# Mutating a minibinder against the toxin RelE

The binder covers a surface of the bacterial addiction module toxin RelE that takes in the N-terminal segment, a short strand, one face of a nearby helix, a loop and the C-terminal end.

Target sequence: MQLQQMSPVFWVGDAKKRLSEFPAEVQNEIGSILQRVQWAETPRKTKPLRGFSGVYEIISNHNRGTYRAIYAMNLGDLIYILHCFQKKSKFGIKTPKKEIDLIRRRLNRAEEHALQEDKNE

Starting minibinder, 81 residues: SELRAAIEYLEFLLRQELDQEEALRVYRAIRRLIRRLRRAGAEGSEEYRELQELHQRLYIKYLFNGPGGAAGQAAQAEEEQ

A model of the two together, with the target as the first chain:
């Protein structure tokens, strides 16, 4: 059994609750993609989040909406789920500032958590 | 022994409901004990086998419940868990 190769996830803030509020099809797709990330794969529907290092987004389209899940890796052996949100697709433009600000705050929290986890090793 | 007591305590903890911080602490404790036994050449011991089994149970119950588990559980919570 190769359990040590699968990276555990850690949900920051209300990220898990936000994901649970998405349509079931979106939840299943995002969950499936994240599971592949946990096995150190590079799934097709992930890409680096612009303006961040070590932060990625999963993109799931459903009907007229676009759903995003933002995660950080390489902060230790955990994958941190920072934020999940729906991007209103009517403009098709960049992520709203409020979402970016939340992601940055939660990335800081994930970095602090990872440092504390390393000290407790 | 100290090792036996630690294993029994970890088994007790795994019977409890753990939040994600608690599950991570138990996960890391199990990993430390496994590494210690490997360094001591004790991979054939009963304690090593028991720690491997605890590691698997914890991973399946808590740490495999990441994105696939959370998303799948949310979708399947309407059915049964």
């Amino acid at each position: 059994m190769q359990l040590q190769q699968m990276s555990p996830v850690f949900w920051v803030g209300d990220a898990k609750k936000r994901l649970s509020e998405f349509p079931a099809e979106v939840q299943n797709e995002i969950g499936s993609i994240l599971q592949r990330v946990q096995w150190a794969e590079t799934p097709r529907k992930t890409k680096p989040l612009r303006g961040f290092s070590g932060v990625y987004e999963i993109i799931s389209n459903h009907n007229r909406g676009t759903y995003r899940a933002i995660y950080a890796m390489n902060l230790g052996d955990l994958i941190y789920i920072l934020h999940c949100f729906q991007k209103k697709s009517k403009f098709g433009i960049k992520t709203p500032k409020k979402e970016i600000d939340l992601i940055r705050r939660r990335l800081n929290r994930a970095e602090e958590h990872a440092l504390q986890e390393d000290k407790n090793e | 022994s100290e090792l036996r007591a630690a294993i029994e305590y970890l088994e007790f903890l795994l019977r409890q409901e753990l939040d994600q911080e608690e599950a991570l602490r138990v996960y890391r404790a199990i990993r430390r004990l496994i590494r210690r036994l490997r360094r001591a050449g004790a991979e054939g011991s009963e304690e090593y086998r028991e720690l491997q089994e605890l590691h698997q149970r914890l991973y399946i119950k808590y740490l495999f419940n990441g994105p696939g588990g959370a998303a799948g559980q949310a979708a399947q919570a309407e059915e049964e868990q």

Every structure and outcome here is computed, and none comes from a binding experiment. Each step mutates the current lead, the best binder so far. The starting design cannot be placed reliably on the target, so its contacts are unknown.

## Step 1: R32->S and H55->D

Would the binder hold the target less well with these mutations in helices 2 and 3?

Prediction: Yes, less well. The variant has no reliable placement either, so contacts cannot explain the loss.

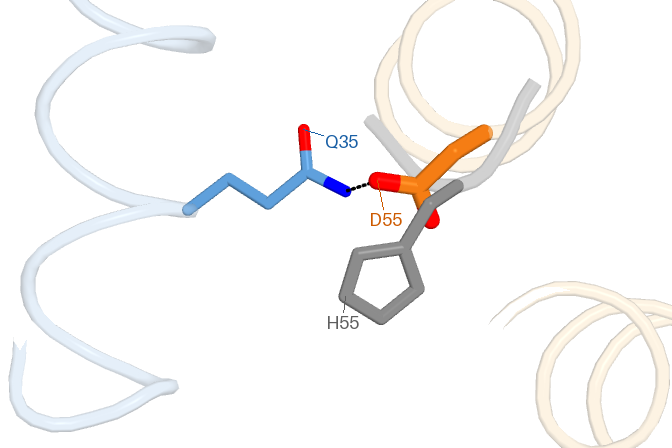
H55->D near target Q35, with the old side chain gray, the new one orange and target residues blue. Throughout, dashed lines are the polar contacts of just the one model drawn; only those that persist from model to model count as bonds in the text.

## Step 2: F64->H

How does replacing this loop phenylalanine with histidine affect affinity?

Prediction: There is no discernible effect, and the start remains the current lead. The smaller, more polar ring finds no consistent partner on the target.

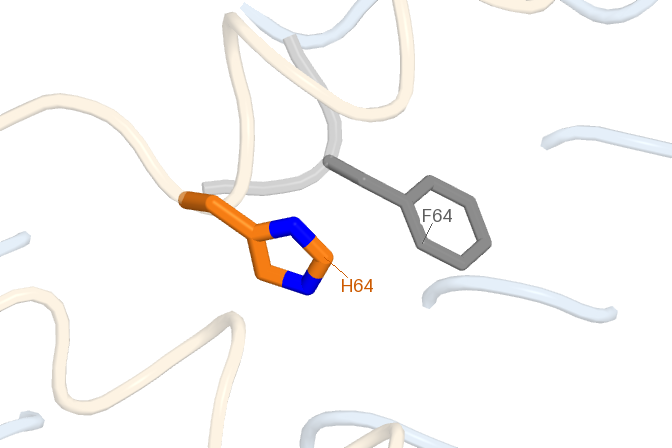
F64->H, with no target residue near enough to draw.

## Step 3: L24->A and R31->H

Is there any binding benefit from shortening these two helix 2 side chains?

Prediction: None, the pair is a liability. Without a dependable model of the complex, the cause is unclear.

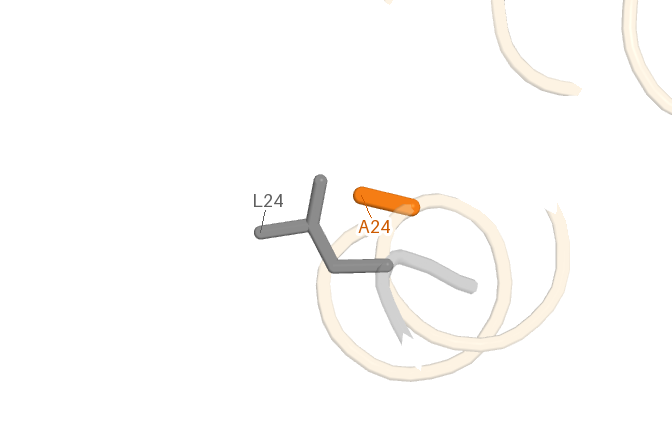
L24->A, with no target residue in range.

## Step 4: Q20->V

Should this polar-to-hydrophobic swap in helix 2 be avoided?

Prediction: Yes, binding drops. Valine's side chain cannot hydrogen-bond and suits helices poorly, but no reliable contacts test either explanation.

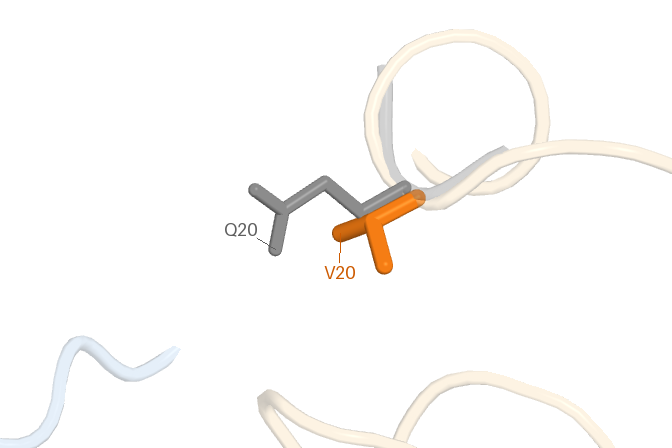
Q20->V, with no target residue close enough to show.

## Step 5: R31->Y and G72->L

Would a variant with tyrosine in helix 2 and leucine in helix 4 bind less well?

Prediction: Yes, it would. Where it sits on the target remains uncertain, as does the cause.

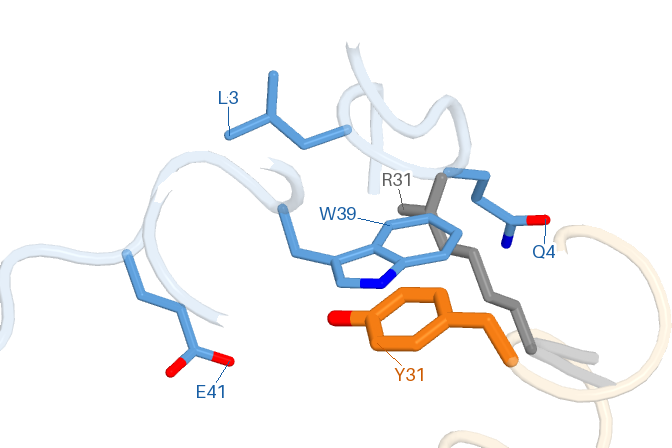
R31->Y with target L3, Q4, W39 and E41.

## Step 6: R28->P and P67->V

What happens to affinity when helix 2 gains a proline and a loop loses one?

Prediction: Affinity decreases. Proline may disturb the helix, though the two mutations are not separated.

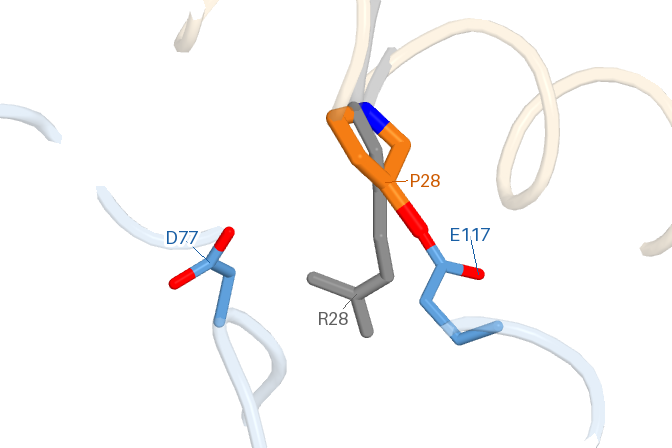
R28->P with target D77 and E117.

## Step 7: Y59->P and A70->K

Does binding benefit from proline in helix 3 and lysine in helix 4?

Prediction: No benefit, no harm. The pair is not kept, and no trustworthy contacts explain the tolerance.

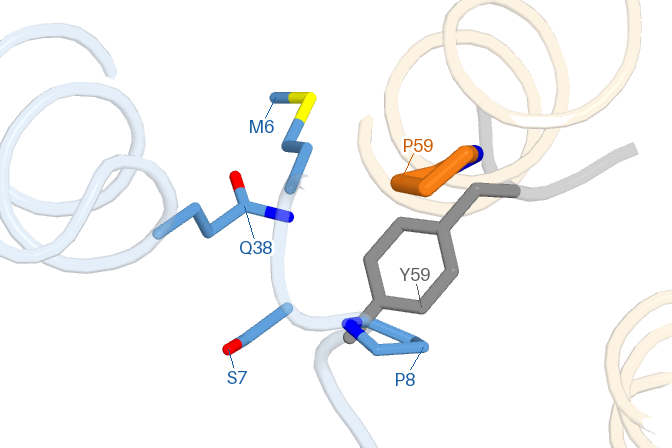
Y59->P with target M6, S7, P8 and Q38.

## Step 8: Y27->E and R31->E

Should two new negative charges on helix 2 be avoided?

Prediction: Yes, binding drops. The complex is too uncertain to show why.

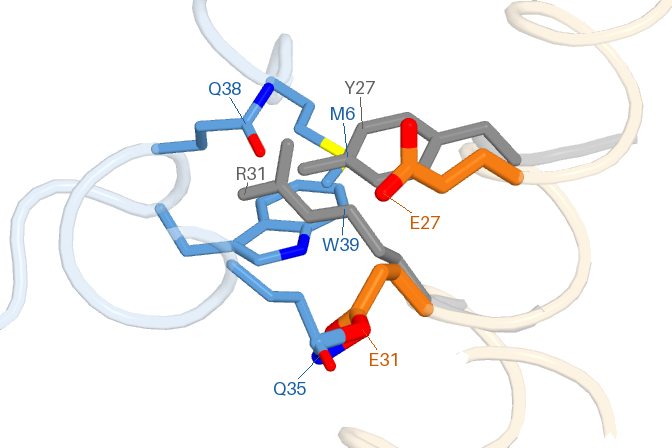
Y27->E and R31->E with target M6, Q35, Q38 and W39.

## Step 9: Q20->Y and G66->V

Would these bulkier residues in helix 2 and the loop weaken binding?

Prediction: Yes, the variant binds less well. Again, no settled arrangement supplies a reason.

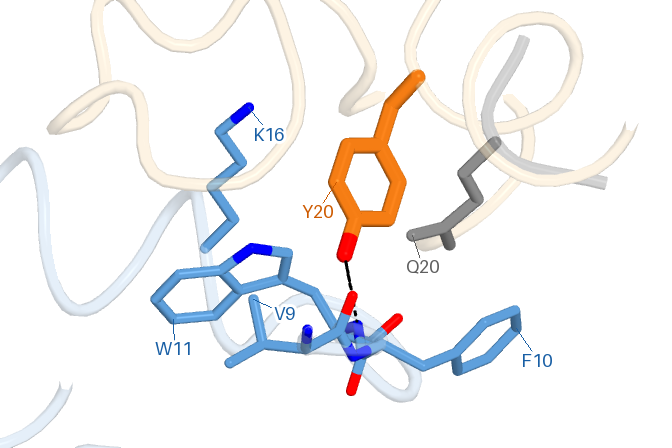
Q20->Y with target V9, F10, W11 and K16.

## Step 10: F64->Y

What does adding a hydroxyl to the starting design's loop phenylalanine do to affinity?

Prediction: Affinity increases, and this variant becomes the current lead. The binder now has a defined position, with Y64 against target Q35. Since histidine does not help, the site may prefer a long aromatic side chain with a polar tip.

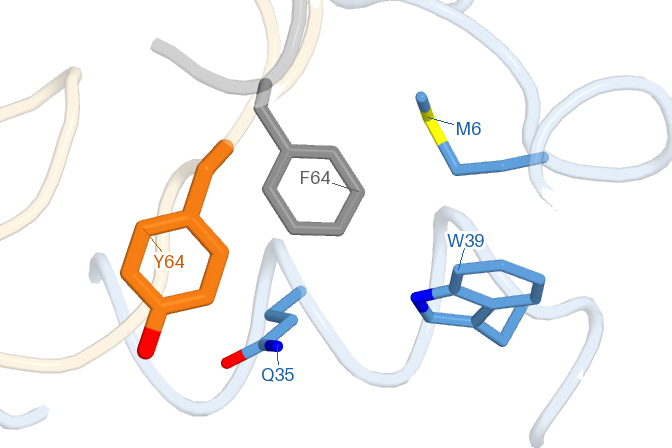
F64->Y with target M6, Q35 and W39.

## Step 11: R31->K and A75->I

R31 in helix 2 grazes target Q5, and A75 in helix 4 rests on target S20. Is there any binding benefit from this pair?

Prediction: None, it is a severe liability. The binder loses its defined position. Isoleucine may crowd a spot that fits alanine, but every pair that replaces R31 has also fared worse.

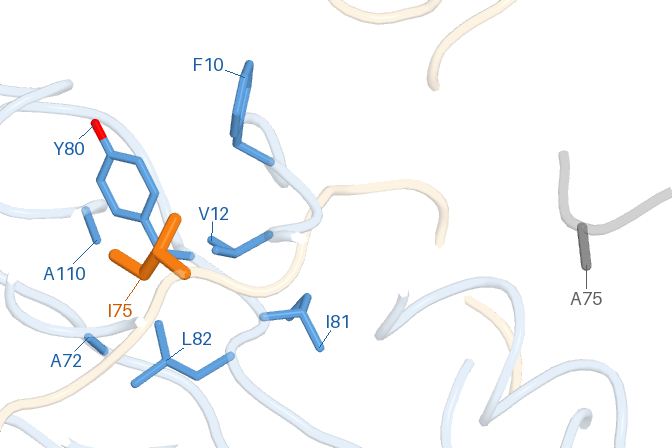
A75->I with target residues including F10, V12, Y80 and L82.

## Step 12: E21->Q and R28->K

In helix 2, E21 touches target F10 and hydrogen-bonds to target H113, close to the like-charged target E117. R28 forms salt bridges with target D77, E117 and E121. Should these conservative swaps be avoided?

Prediction: Yes, binding drops. Q21 hydrogen-bonds to target H113 and E117, while K28 keeps the bridges to target E117 and E121 but misses D77. The binder also shifts, rearranging the contacts of its Y59 and breaking the L63 backbone bond to target Q38. Arginine's broad charged group may span the acidic patch better than lysine does.

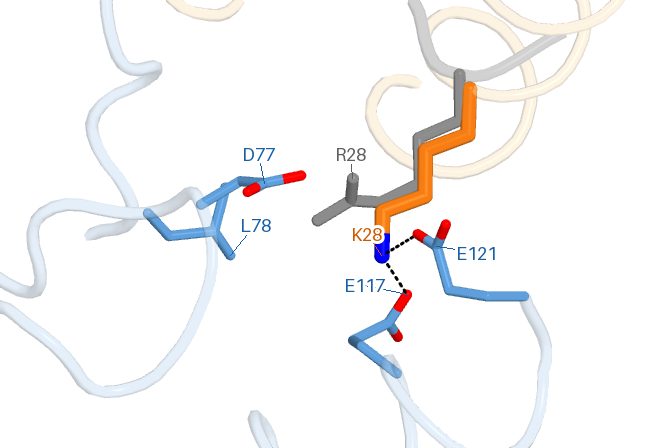
R28->K with target D77, L78, E117 and E121.

## Step 13: Q20->F and R38->Y

Q20 lies against target F10 and hydrogen-bonds to the backbone of target W11, while R38 only brushes target Q4. Would aromatic rings at these helix 2 positions weaken binding?

Prediction: Yes, greatly. No reliable placement remains. Phenylalanine cannot make the glutamine's hydrogen bond, a plausible cause, although R38->Y may contribute.

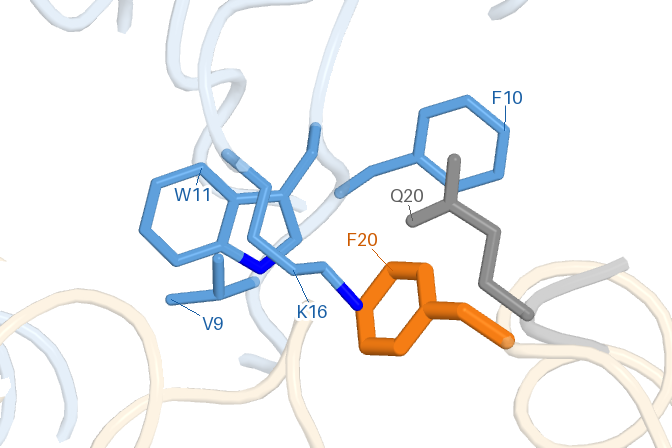
Q20->F with target V9, F10, W11 and K16.

## Step 14: Y59->F and G72->Y

Y59 in helix 3 sits against target M6 and W39, and G72 in helix 4 just reaches target Q27. How does this pair affect affinity?

Prediction: Affinity increases, and both mutations join the current lead. The binder shifts, with F59 nestling among target L3, M6, S7 and P8, and Y72 meeting target N28. L63 trades target M6 for P8 and gains a backbone-to-backbone hydrogen bond with target V9. Y64 picks up target M6, while N65 loses a hydrogen bond to target Q38. Removing the hydroxyl may suit ring 59 to this largely nonpolar patch, but Y72 could also account for the gain.

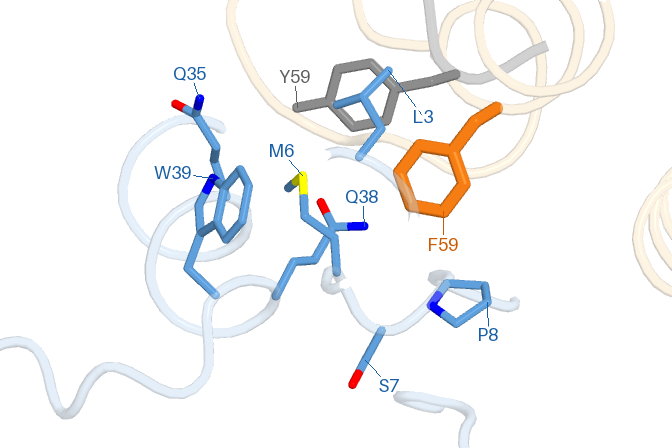
Y59->F with target residues including L3, M6, P8 and W39.

## Step 15: R38->N and N65->G

R38 in helix 2 now hydrogen-bonds to target Q4. N65 in the loop touches target L34, and its backbone bonds to target Q38. Does binding benefit from smaller residues here?

Prediction: Yes, and both are carried forward. N38 makes no lasting contact, G65 keeps the backbone bond, and P67 settles onto target G31 and S32. Glycine may let the loop lie closer to that helix, though its effect is not isolated.

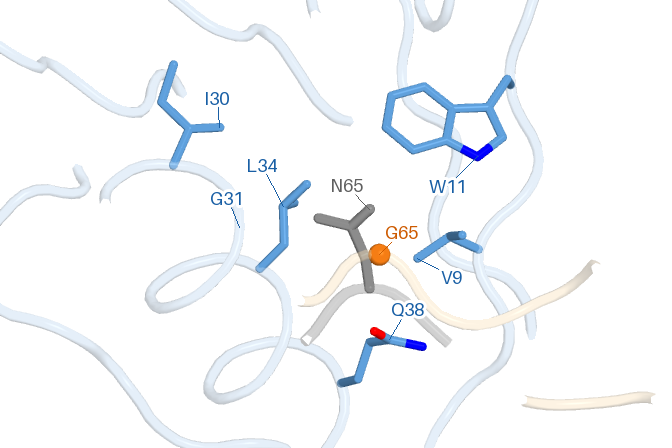
N65->G with target residues including G31, L34 and Q38.

## Step 16: R28->G

R28 in helix 2 still bridges to target D77, E117 and E121. Should removing its side chain be avoided?

Prediction: Yes, binding drops. G28 has no stable partner, and L24 loses target E117. R25 gains a bridge to target E117 and Y72 reaches target L19, apparently too little to offset the lost salt bridges. Glycine may also loosen the helix.

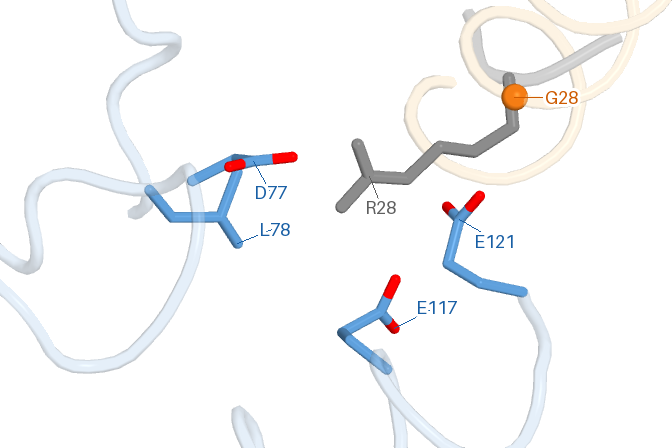
R28->G with target D77, L78, E117 and E121.

## Step 17: Q20->W and R28->N

In helix 2, Q20 contacts target F10 and W11 and bonds to the latter's backbone, while R28 holds the acidic patch. What does replacing both do to affinity?

Prediction: Affinity decreases sharply. The binder can no longer be placed with confidence, probably because two polar anchors go at once.

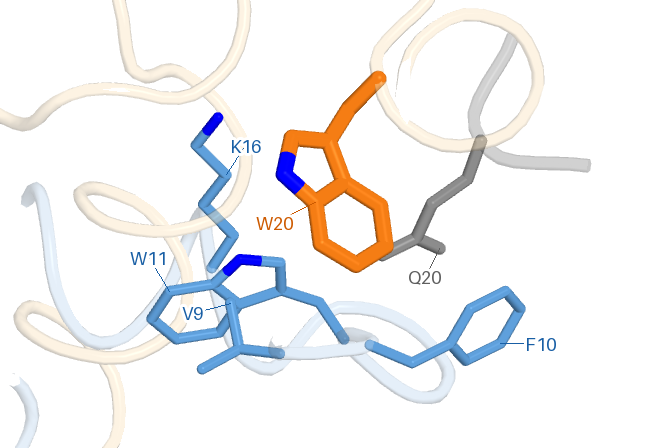
Q20->W with target V9, F10, W11 and K16.

## Step 18: Y64->Q and G66->T

Y64 lies against target M6 and Q35 and hydrogen-bonds to the latter, while G66 skims target G31, Q35 and Q38. Is there any binding benefit from these loop mutations?

Prediction: None, they are a major liability. Both new residues make only glancing contact, and the binder shifts. P67 leaves target G31 and S32, and Y72 leaves target Q27. Losing the ring, the glycine's flexibility or both may unseat the loop.

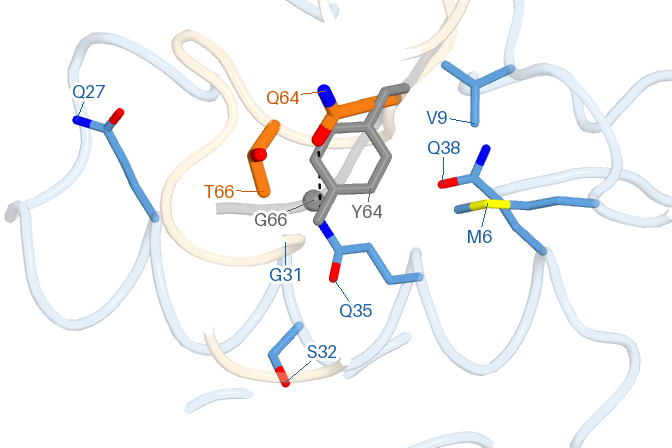
Y64->Q and G66->T with target residues including M6, G31, Q35 and Q38.

## What this target wants

The best design comes from step 15 and carries R38->N, Y59->F, F64->Y, N65->G and G72->Y. It is predicted to bind far better than the start, through a confidently modelled interface.

Final sequence: SELRAAIEYLEFLLRQELDQEEALRVYRAIRRLIRRLNRAGAEGSEEYRELQELHQRLFIKYLYGGPGGAAYQAAQAEEEQ

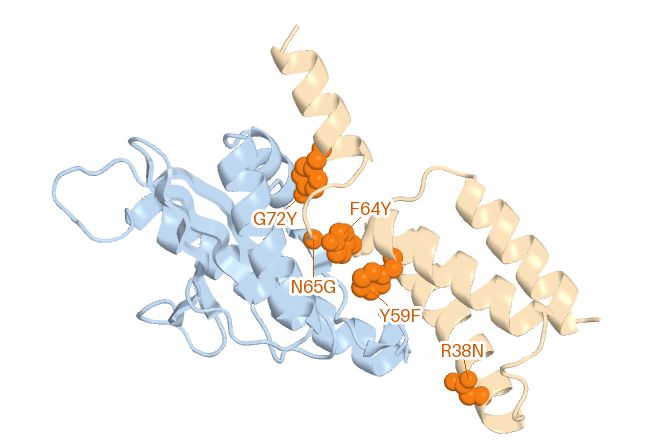
The final complex, with the target pale blue, the binder pale orange and side chains changed from the start as orange spheres.

On binder helix 2, the predictions favor glutamine at 20 to bond with the target W11 backbone, and arginine at 28 to span target D77, E117 and E121. Between them, E21 bonds to target H113, and hydrophobic L24 covers target F10 and L78.

On helix 3, they favor nonpolar F59 and L63 around target P8. In the loop, tyrosine at 64, against target M6 and Q35, is the only gain traced to a single mutation. Glycines at 65 and 66 and tyrosine at 72 are supported only by paired mutations.

The predictions argue against valine at 20 and glycine at 28. With less certainty, since these changes come in pairs, they also disfavor aromatic rings at 20, other replacements of R28 or R31, and glutamine at 64 alongside threonine at 66.